Target, a Microbacterium protein of the polyketide cyclase / dehydrase and lipid transport family: MLGSSVEVHVDRESVAAGDDVVSHAAVVRVRRGARLSAVIEQVSPDVRVAGWSWVVKVDGVTAAVWSVDHGVQLLIADRRVTQKSVTILFRYFLQIDPVWLFARLEQGARPNREALRAEYQAR

Starting binder, a nanobody: QVQLVESGGGLVQAGGSLRLSCAASGFISRNSARYWYRQAPGKEREWVAAISSSGDYTRYADSVKGRFTISRDNAKNTVYLQMNSLKPEDTAVYYCNVEDFPSDDDADSYWGQGTQVTVSA

A model of the two together, with the target as the first chain:
């Protein structure tokens, strides 16, 4: 039985062509029982640019929007993470405003980057 | 090749309950998230609920929060949708899928035929 930690298998999408040549995957150990929001913030992307937005998938479920300016905006319950391991993927959503993006996802929009970018630009 | 079979639909009065099942067969990873969608006549298909591979994380559309519960039994490769306090506006064909889909590539290849839920006033 695992002791007091959870393995977080974290990755992020590349933000530019030059960024594609470097793996962004890592395994990070976090305290068992930490809140999901705290775990997401702890493993948030190493690229910290204001105005950029990220859609966060947790074990395949679109769970949050993350940004430098707004931190973690959860789309699901902020449960404690007690499983042996969890996979977290940060999907790069360009400069779509994080608050607008969160609201659209909350309304049930599919998390399709190109569709949401087009919708955002047309507003 | 993955086949998804939805079942459990039917006719129910408002306030009633139904439990839908989605059995997956063919090659499919037990480590994939699963999703429920629905489509009412004349409307676009809308997302309803999602569950992570382990079942630990769930997400619901605002219109069904507190009334619907998604769950899974990985031994049976089956996902369930417990629908309580049903309303006439829940009337739709319900579909399950293995993708939370932004991409068009694979979403339609995993759609089943759906199961009709009809909620009378």
């Amino acid at each position: 039985m695992l002791g007091s930690s959870v393995e977080v298998h974290v990755d992020r999408e590349s933000v530019a062509a030059g960024d594609d040549v470097v793996s962004h995957a890592a395994v990070v150990r976090v305290r068992r029982g930490a809140r999901l929001s705290a775990v997401i913030e702890q493993v948030s992307p190493d690229v910290r640019v204001a105005g950029w937005s990220w859609v966060v998938k947790v074990d395949g479920v679109t769970a949050a929007v993350w940004s430098v300016d707004h931190g973690v905006q959860l789309l699901i319950a902020d449960r404690r993470v007690t499983q042996k391991s969890v996979t977290i993927l940060f999907r790069y959503f360009l400069q779509i405003d994080p608050v607008w993006l969160f609201a659209r996802l909350e309304q049930g929009a599919r998390p399709n980057r190109e569709a949401l970018r087009a919708e955002y630009q047309a507003r | 090749q993955v086949q998804l079979v939805e079942s459990g639909g039917g006719l129910v009065q408002a306030g009633g309950s139904l439990r839908l099942s989605c059995a997956a067969s063919g090659f499919i990873s037990r480590n994939s998230a699963r999703y429920w969608y629905r489509q009412a006549p004349g409307k676009e298909r809308e997302w309803v609920a999602a569950i992570s591979s382990s079942g630990d994380y769930t997400r619901y559309a605002d219109s069904v929060k507190g009334r619907f519960t998604i769950s899974r039994d990985n031994a049976k490769n089956t996902v369930y949708l417990q629908m309580n306090s049903l309303k006439p506006e829940d009337t739709a064909v319900y579909y399950c899928n293995v993708e939370d889909f932004p991409s068009d590539d694979d979403a339609d290849s995993y759609w089943g035929q759906g199961t009709q839920v009809t909620v009378s006033a």

The starting binder sat against target residues V58 to T62, with CDR2 also reaching target L36, L75, I76, R79, Q83 and L105. All structures and binding outcomes here were computed, and none was measured. Numbering is sequential along each chain, with no antibody scheme, and residues belong to the binder unless marked as the target's.

The first design was S52A/Y57F/P102S. S52 had touched target D59, Y57 had lain among target L36, V58 and I76 while hydrogen bonding to target Q83, and P102 had no lasting contact. The variant was predicted to bind less strongly than the start. F57 kept the hydrophobic contacts but lost target Q83, and the pose shifted. The missing hydroxyl may explain the decline, though it was not tested alone.

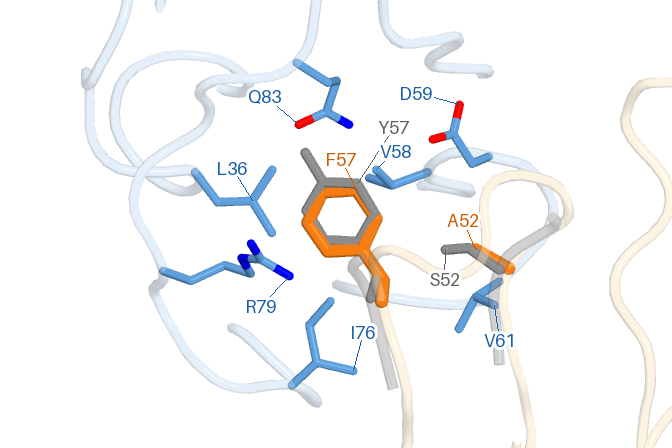
Y57F and S52A near target D59, V61 and Q83, with old side chains gray, new ones orange and target residues blue. Here and below, any dashes link polar atoms that lie close in one sampled model; only those that persist from model to model count as bonds in the text.

A33G/D56I changed an alanine resting on target G60 and an aspartate beside target R79 and Q83. This variant was modelled as binding more tightly than the start and became the best design so far. In a shifted pose, G33 and S53 made backbone hydrogen bonds to the backbones of target G60 and D59, while I56 packed against target R79 and Q83. Removing a methyl may have let the backbones meet, and isoleucine offered more nonpolar surface.

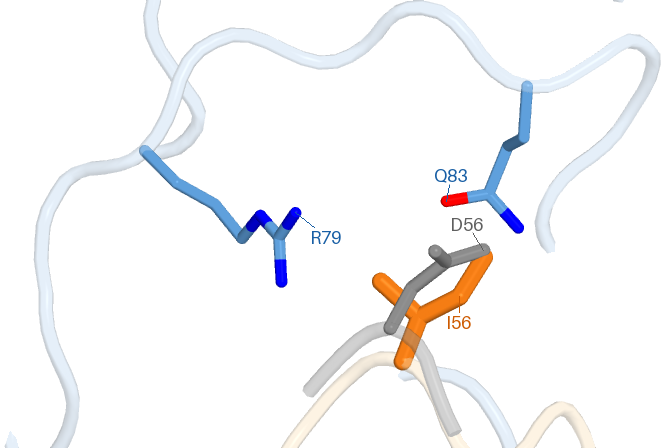
D56I beside target R79 and Q83.

I56A shortened the isoleucine lying against target R79 and Q83. With this mutation in the binder, predicted affinity fell sharply. A56 kept a backbone hydrogen bond to target R79 but packed against neither residue, suggesting that side-chain bulk mattered here.

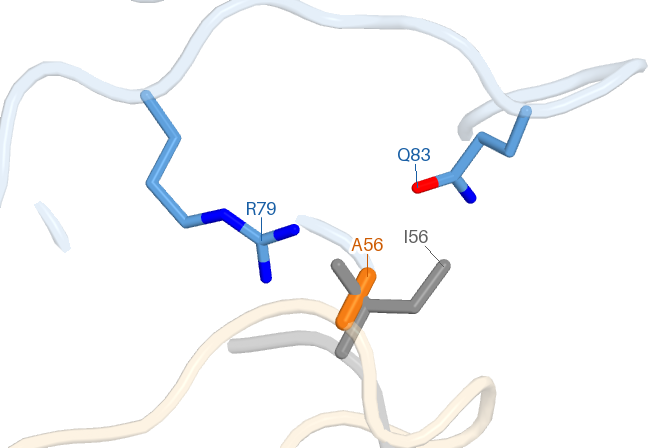
I56A beside target R79 and Q83.

D105S replaced a CDR3 aspartate that only grazed target N112. The computed verdict was that binding held about steady, and the mutation was not kept. S105 found no regular partner, so the position seemed to contribute little in this pose.

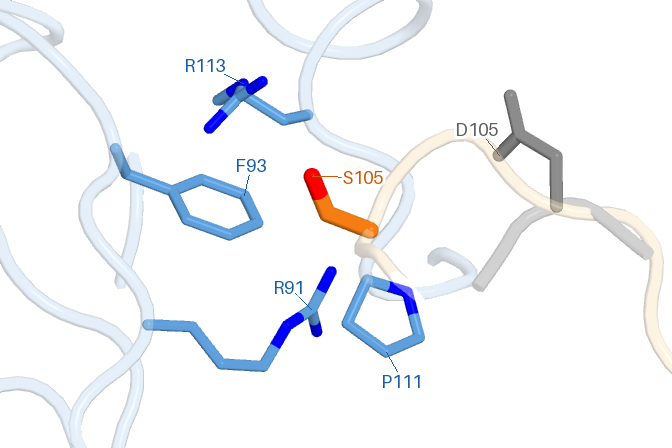
D105S with target R91, F93, P111 and R113, the old binder laid onto the new pose.

S53Y/D104A/S109D altered a serine bonded to the backbone of target D59 and two CDR3 residues without stable contacts. Predicted affinity improved on the best design so far, and all three mutations were carried forward. Y53 kept the backbone-to-backbone bond, A104 rested on target D11, and D109 formed a salt bridge with target R110. Nearby, E99 paired with target K57 and R91, and F101 met target K57. Relocating a negative charge plausibly helped CDR3 settle against these basic residues.

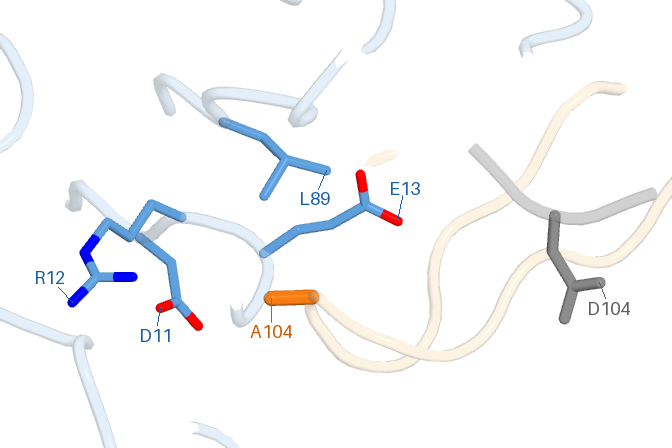
D104A near target D11, R12 and E13, the old binder laid onto the new pose.

In N31V/S54T/D109L, the old N31 had only brushed the target, S54 had packed against and hydrogen bonded to target D59, and D109 had paired with target R110. The predicted outcome against the best design so far was a large loss. Leucine could not keep the salt bridge, T54 retained only the hydrogen bond, and E99 parted from target K57. The lost charge pairs were a likely contributor.

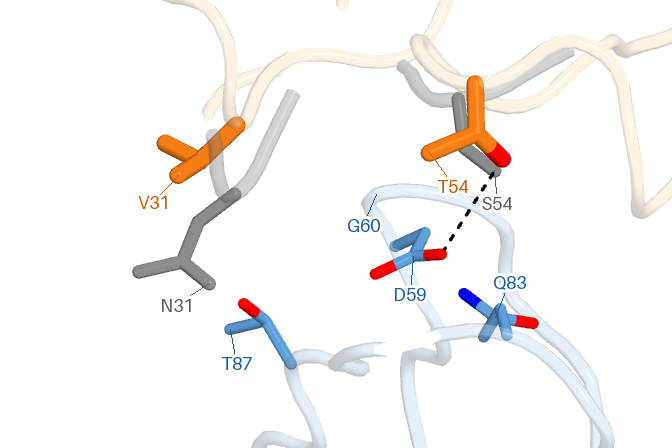
S54T and N31V near target D59, G60 and T87.

R30S/I56D/A104D replaced an arginine hydrogen bonded to target S85, the isoleucine on target R79 and Q83, and the alanine on target D11. The variant was expected to bind far less strongly. D56 and D104 made salt bridges to target R79 and R91, respectively, but S30 lost contact, and G33 and Y53 lost their backbone bonds. The new charge pairs apparently could not make up for a poorer fit.

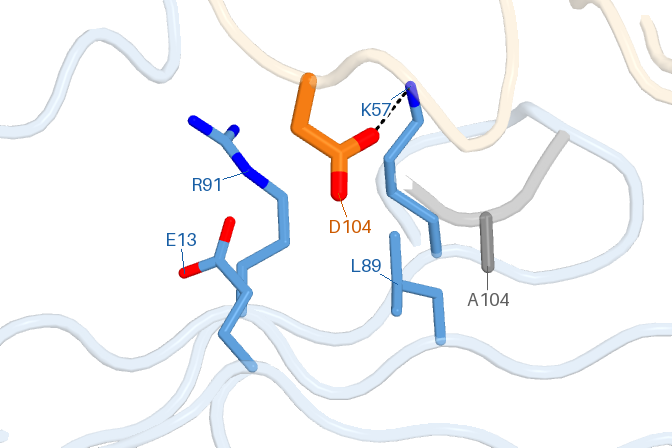
A104D near target E13, K57 and R91, the old binder laid onto the new pose.

S52H/E99A changed a serine tucked against target D59 and V61 and the glutamate bridging target K57 and R91. It was modelled as binding much less tightly than the best design so far. No reliable pose emerged, so its contacts could not be read. Crowding by histidine and loss of the salt bridges were both possible causes.

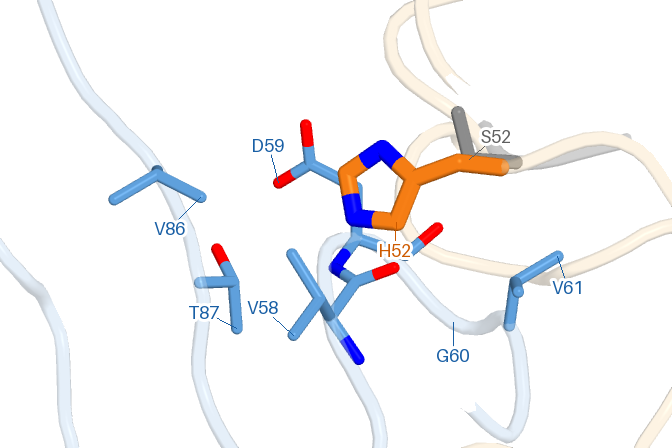
S52H near target D59, G60 and V61, the variant laid onto the earlier design's pose.

A104P replaced the alanine lying on target D11. Once proline was in, computed affinity dropped steeply. P104 only skimmed target E13 and R113, and E99 lost its bridge to target R91. Proline's constrained backbone may have bent CDR3 away from its favored shape.

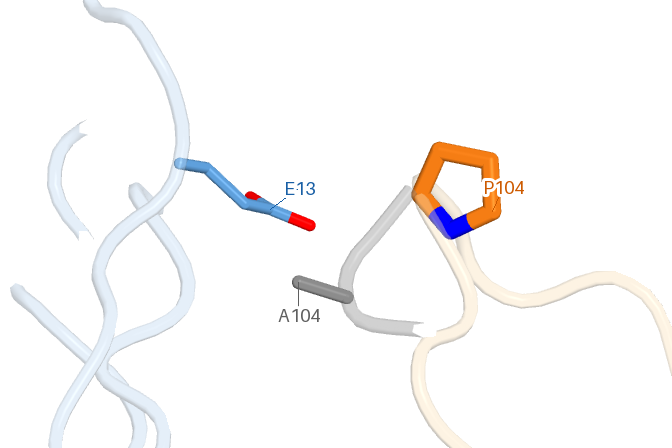
A104P near target E13, the old binder laid onto the new pose.

A104D alone exchanged that same contact with target D11 for the starting aspartate. The verdict was worsened predicted binding. D104 sat close to target E13, and D105 traded its hydrogen bonds to target S14 for a salt bridge with target R113. Repulsion between acids was a likely cause, supporting a role for alanine in the earlier gain.

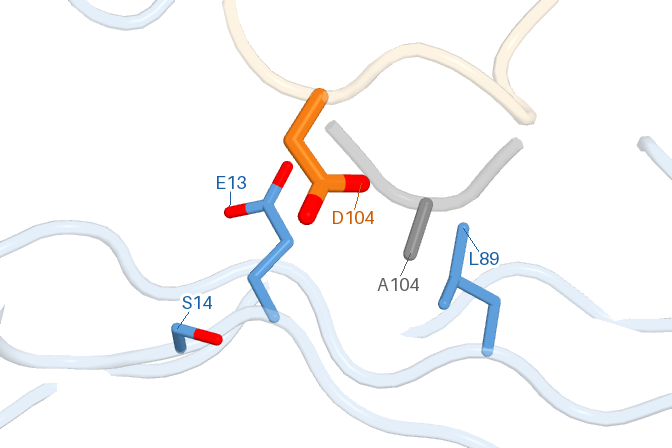
A104D near target E13 and S14, the old binder laid onto the new pose.

Before Y53R/F101Y/A104G, Y53 had bonded through its backbone to target D59, F101 had covered target K57, L89 and R91, and A104 had touched target D11. Modelled affinity showed a large decline from the best design so far. R53 kept the backbone bond, but Y101 held only target R91, and G104 left target D11. An added hydroxyl and a more flexible loop could each have unsettled CDR3.

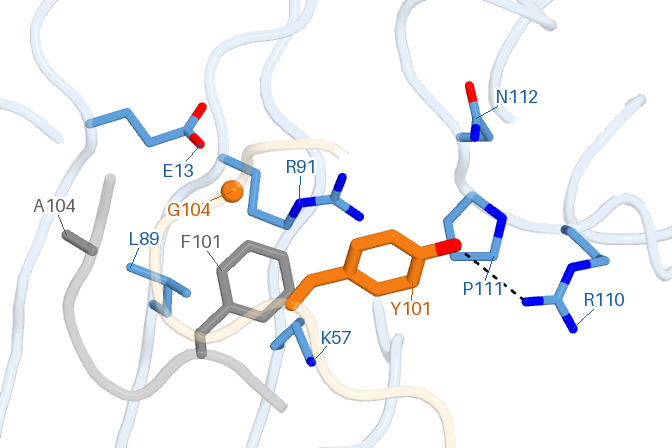
F101Y and A104G near target E13, K57, L89 and R91.

Y35F/I51L/R59K made three conservative substitutions. Y35 and R59 had hydrogen bonded to the backbones of target G60 and L105, respectively, while I51 had scarcely reached target V61. The computed outcome was a loss. Both bonds disappeared, although K59 still lay on target L75 and I76. Phenylalanine lacks the hydroxyl and lysine the guanidinium group, so either change may have been costly.

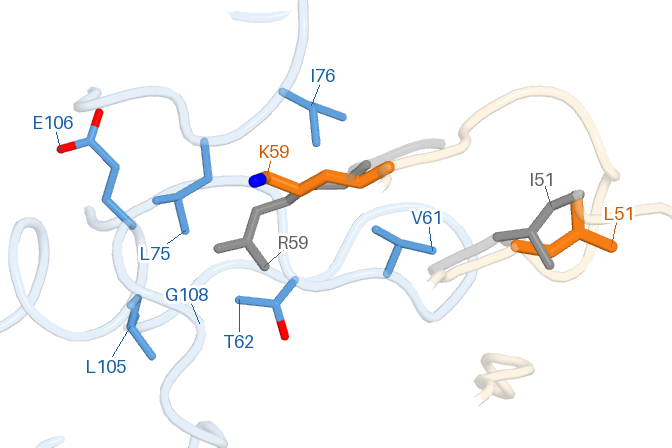
R59K and I51L near target V61, L75, I76 and L105.

Y35W enlarged the tyrosine bonded to the backbone of target G60. The variant was predicted to bind much more weakly. W35 leaned on target P111 instead, and E99 left target K57 and R91 for target V61 and T62. The larger ring probably disturbed the neighboring CDR3 contacts.

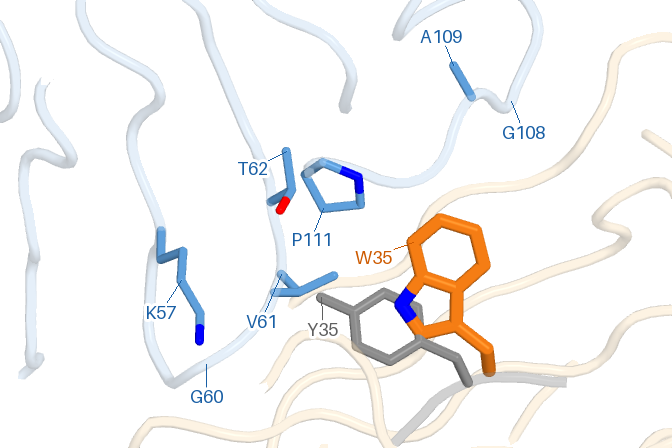
Y35W near target G60, T62 and P111.

Y57W/F101W/D105Y enlarged three residues: Y57 among target L36, V58 and I76, F101 on target K57, L89 and R91, and D105, bonded to target S14. The design was expected to bind less tightly than the best so far. The new residues kept those contacts, and W57 added target V81, but S54 and I56 lost packing and E99 lost target R91. Accommodating the larger rings may have cost their neighbors more than it gained.

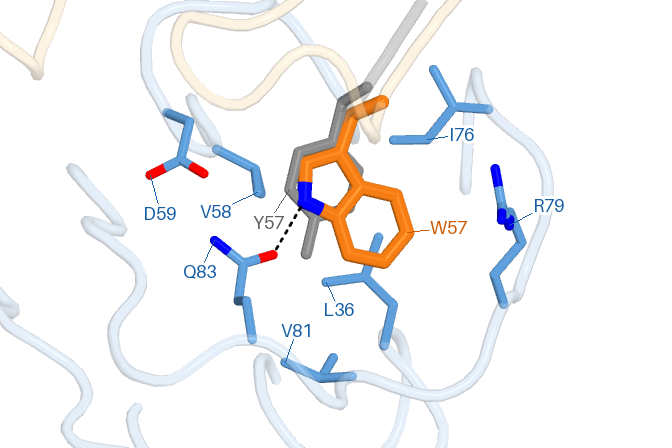
Y57W among target L36, V58, I76, V81 and Q83.

R34T changed a CDR1 arginine with no persistent target contact. With threonine there, predicted affinity rose, and the mutation was kept. T34 made no lasting contact either, while its neighbor Y35 gained packing on target V61 and lost its bond to target G60. The contacts did not clearly explain the gain, which may have been indirect.

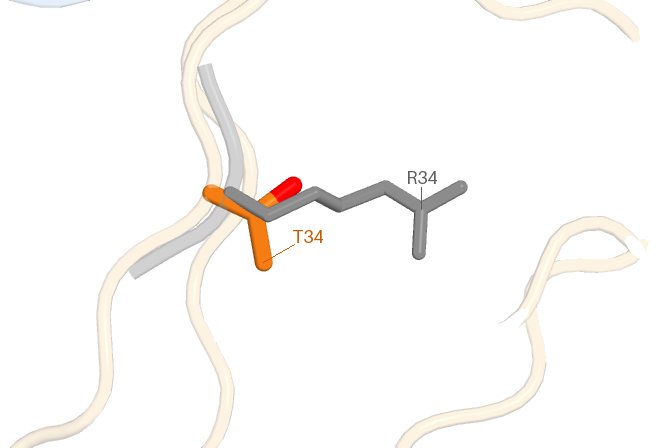
R34T, with no target residue close enough to be drawn.

R30D/I56G replaced an arginine now hydrogen bonded to target H9 and the isoleucine against target Q83. The computed verdict was much worse binding. D30 only brushed target D59, and G56 made just a backbone bond to target R79. The result echoed I56A, though the charge reversal may also have contributed.

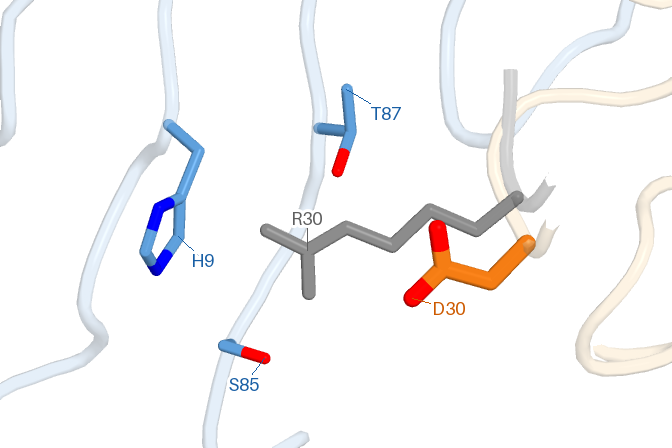
R30D near target H9, S85 and T87.

F101W alone enlarged the ring lying across target K57, L89 and R91. Predicted affinity declined greatly from the best design so far. W101 left target K57 and reached target R12 and E13, while A104 lost target D11 and D105 lost its bond to the backbone of target S14. The indole seemed to displace the rest of the loop.

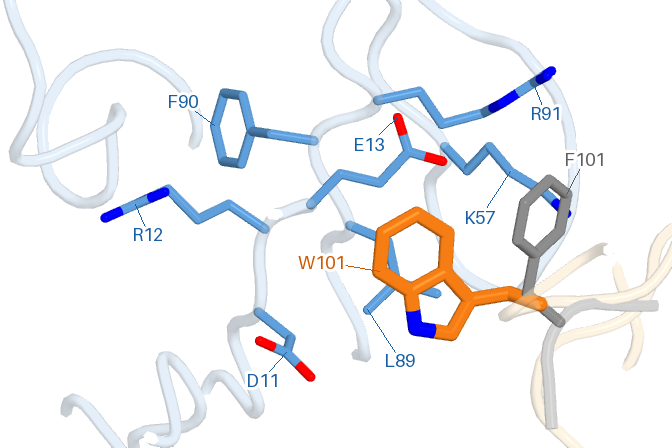
F101W near target R12, E13, K57, L89 and R91.

The best design overall carried A33G/R34T/S53Y/D56I/D104A/S109D and was predicted, with a confidently modelled interface, to bind far better than the start: QVQLVESGGGLVQAGGSLRLSCAASGFISRNSGTYWYRQAPGKEREWVAAISYSGIYTRYADSVKGRFTISRDNAKNTVYLQMNSLKPEDTAVYYCNVEDFPSADDADDYWGQGTQVTVSA

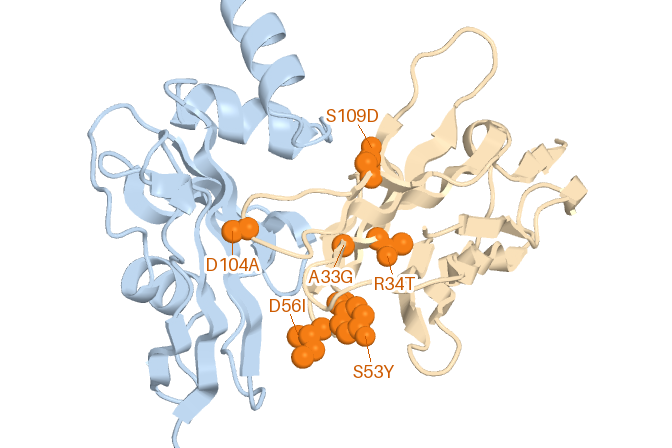
The final complex, target pale blue and binder pale orange, with side chains that differ from the start as orange spheres.

The predictions favored a close backbone fit to target D59 and G60, made by G33 and residue 53, with a small serine at 52. Beside it, they favored a bulky hydrophobic residue at 56, against target Q83, and a tyrosine at 57 among target L36, V58 and I76. Y35 and R59 each combined packing with a hydrogen bond to the target backbone, and threonine was preferred to arginine at 34.

In CDR3, they favored acids at 99 and 109 facing target K57 and R110, phenylalanine at 101, and alanine at 104, though the acids were only changed alongside other residues. The clearest things to avoid, each tested singly, were trimming 56 to alanine, tryptophan at 35 or 101, and proline or aspartate at 104. Extra bulk or salt bridges did not improve predicted binding when existing contacts were lost in exchange.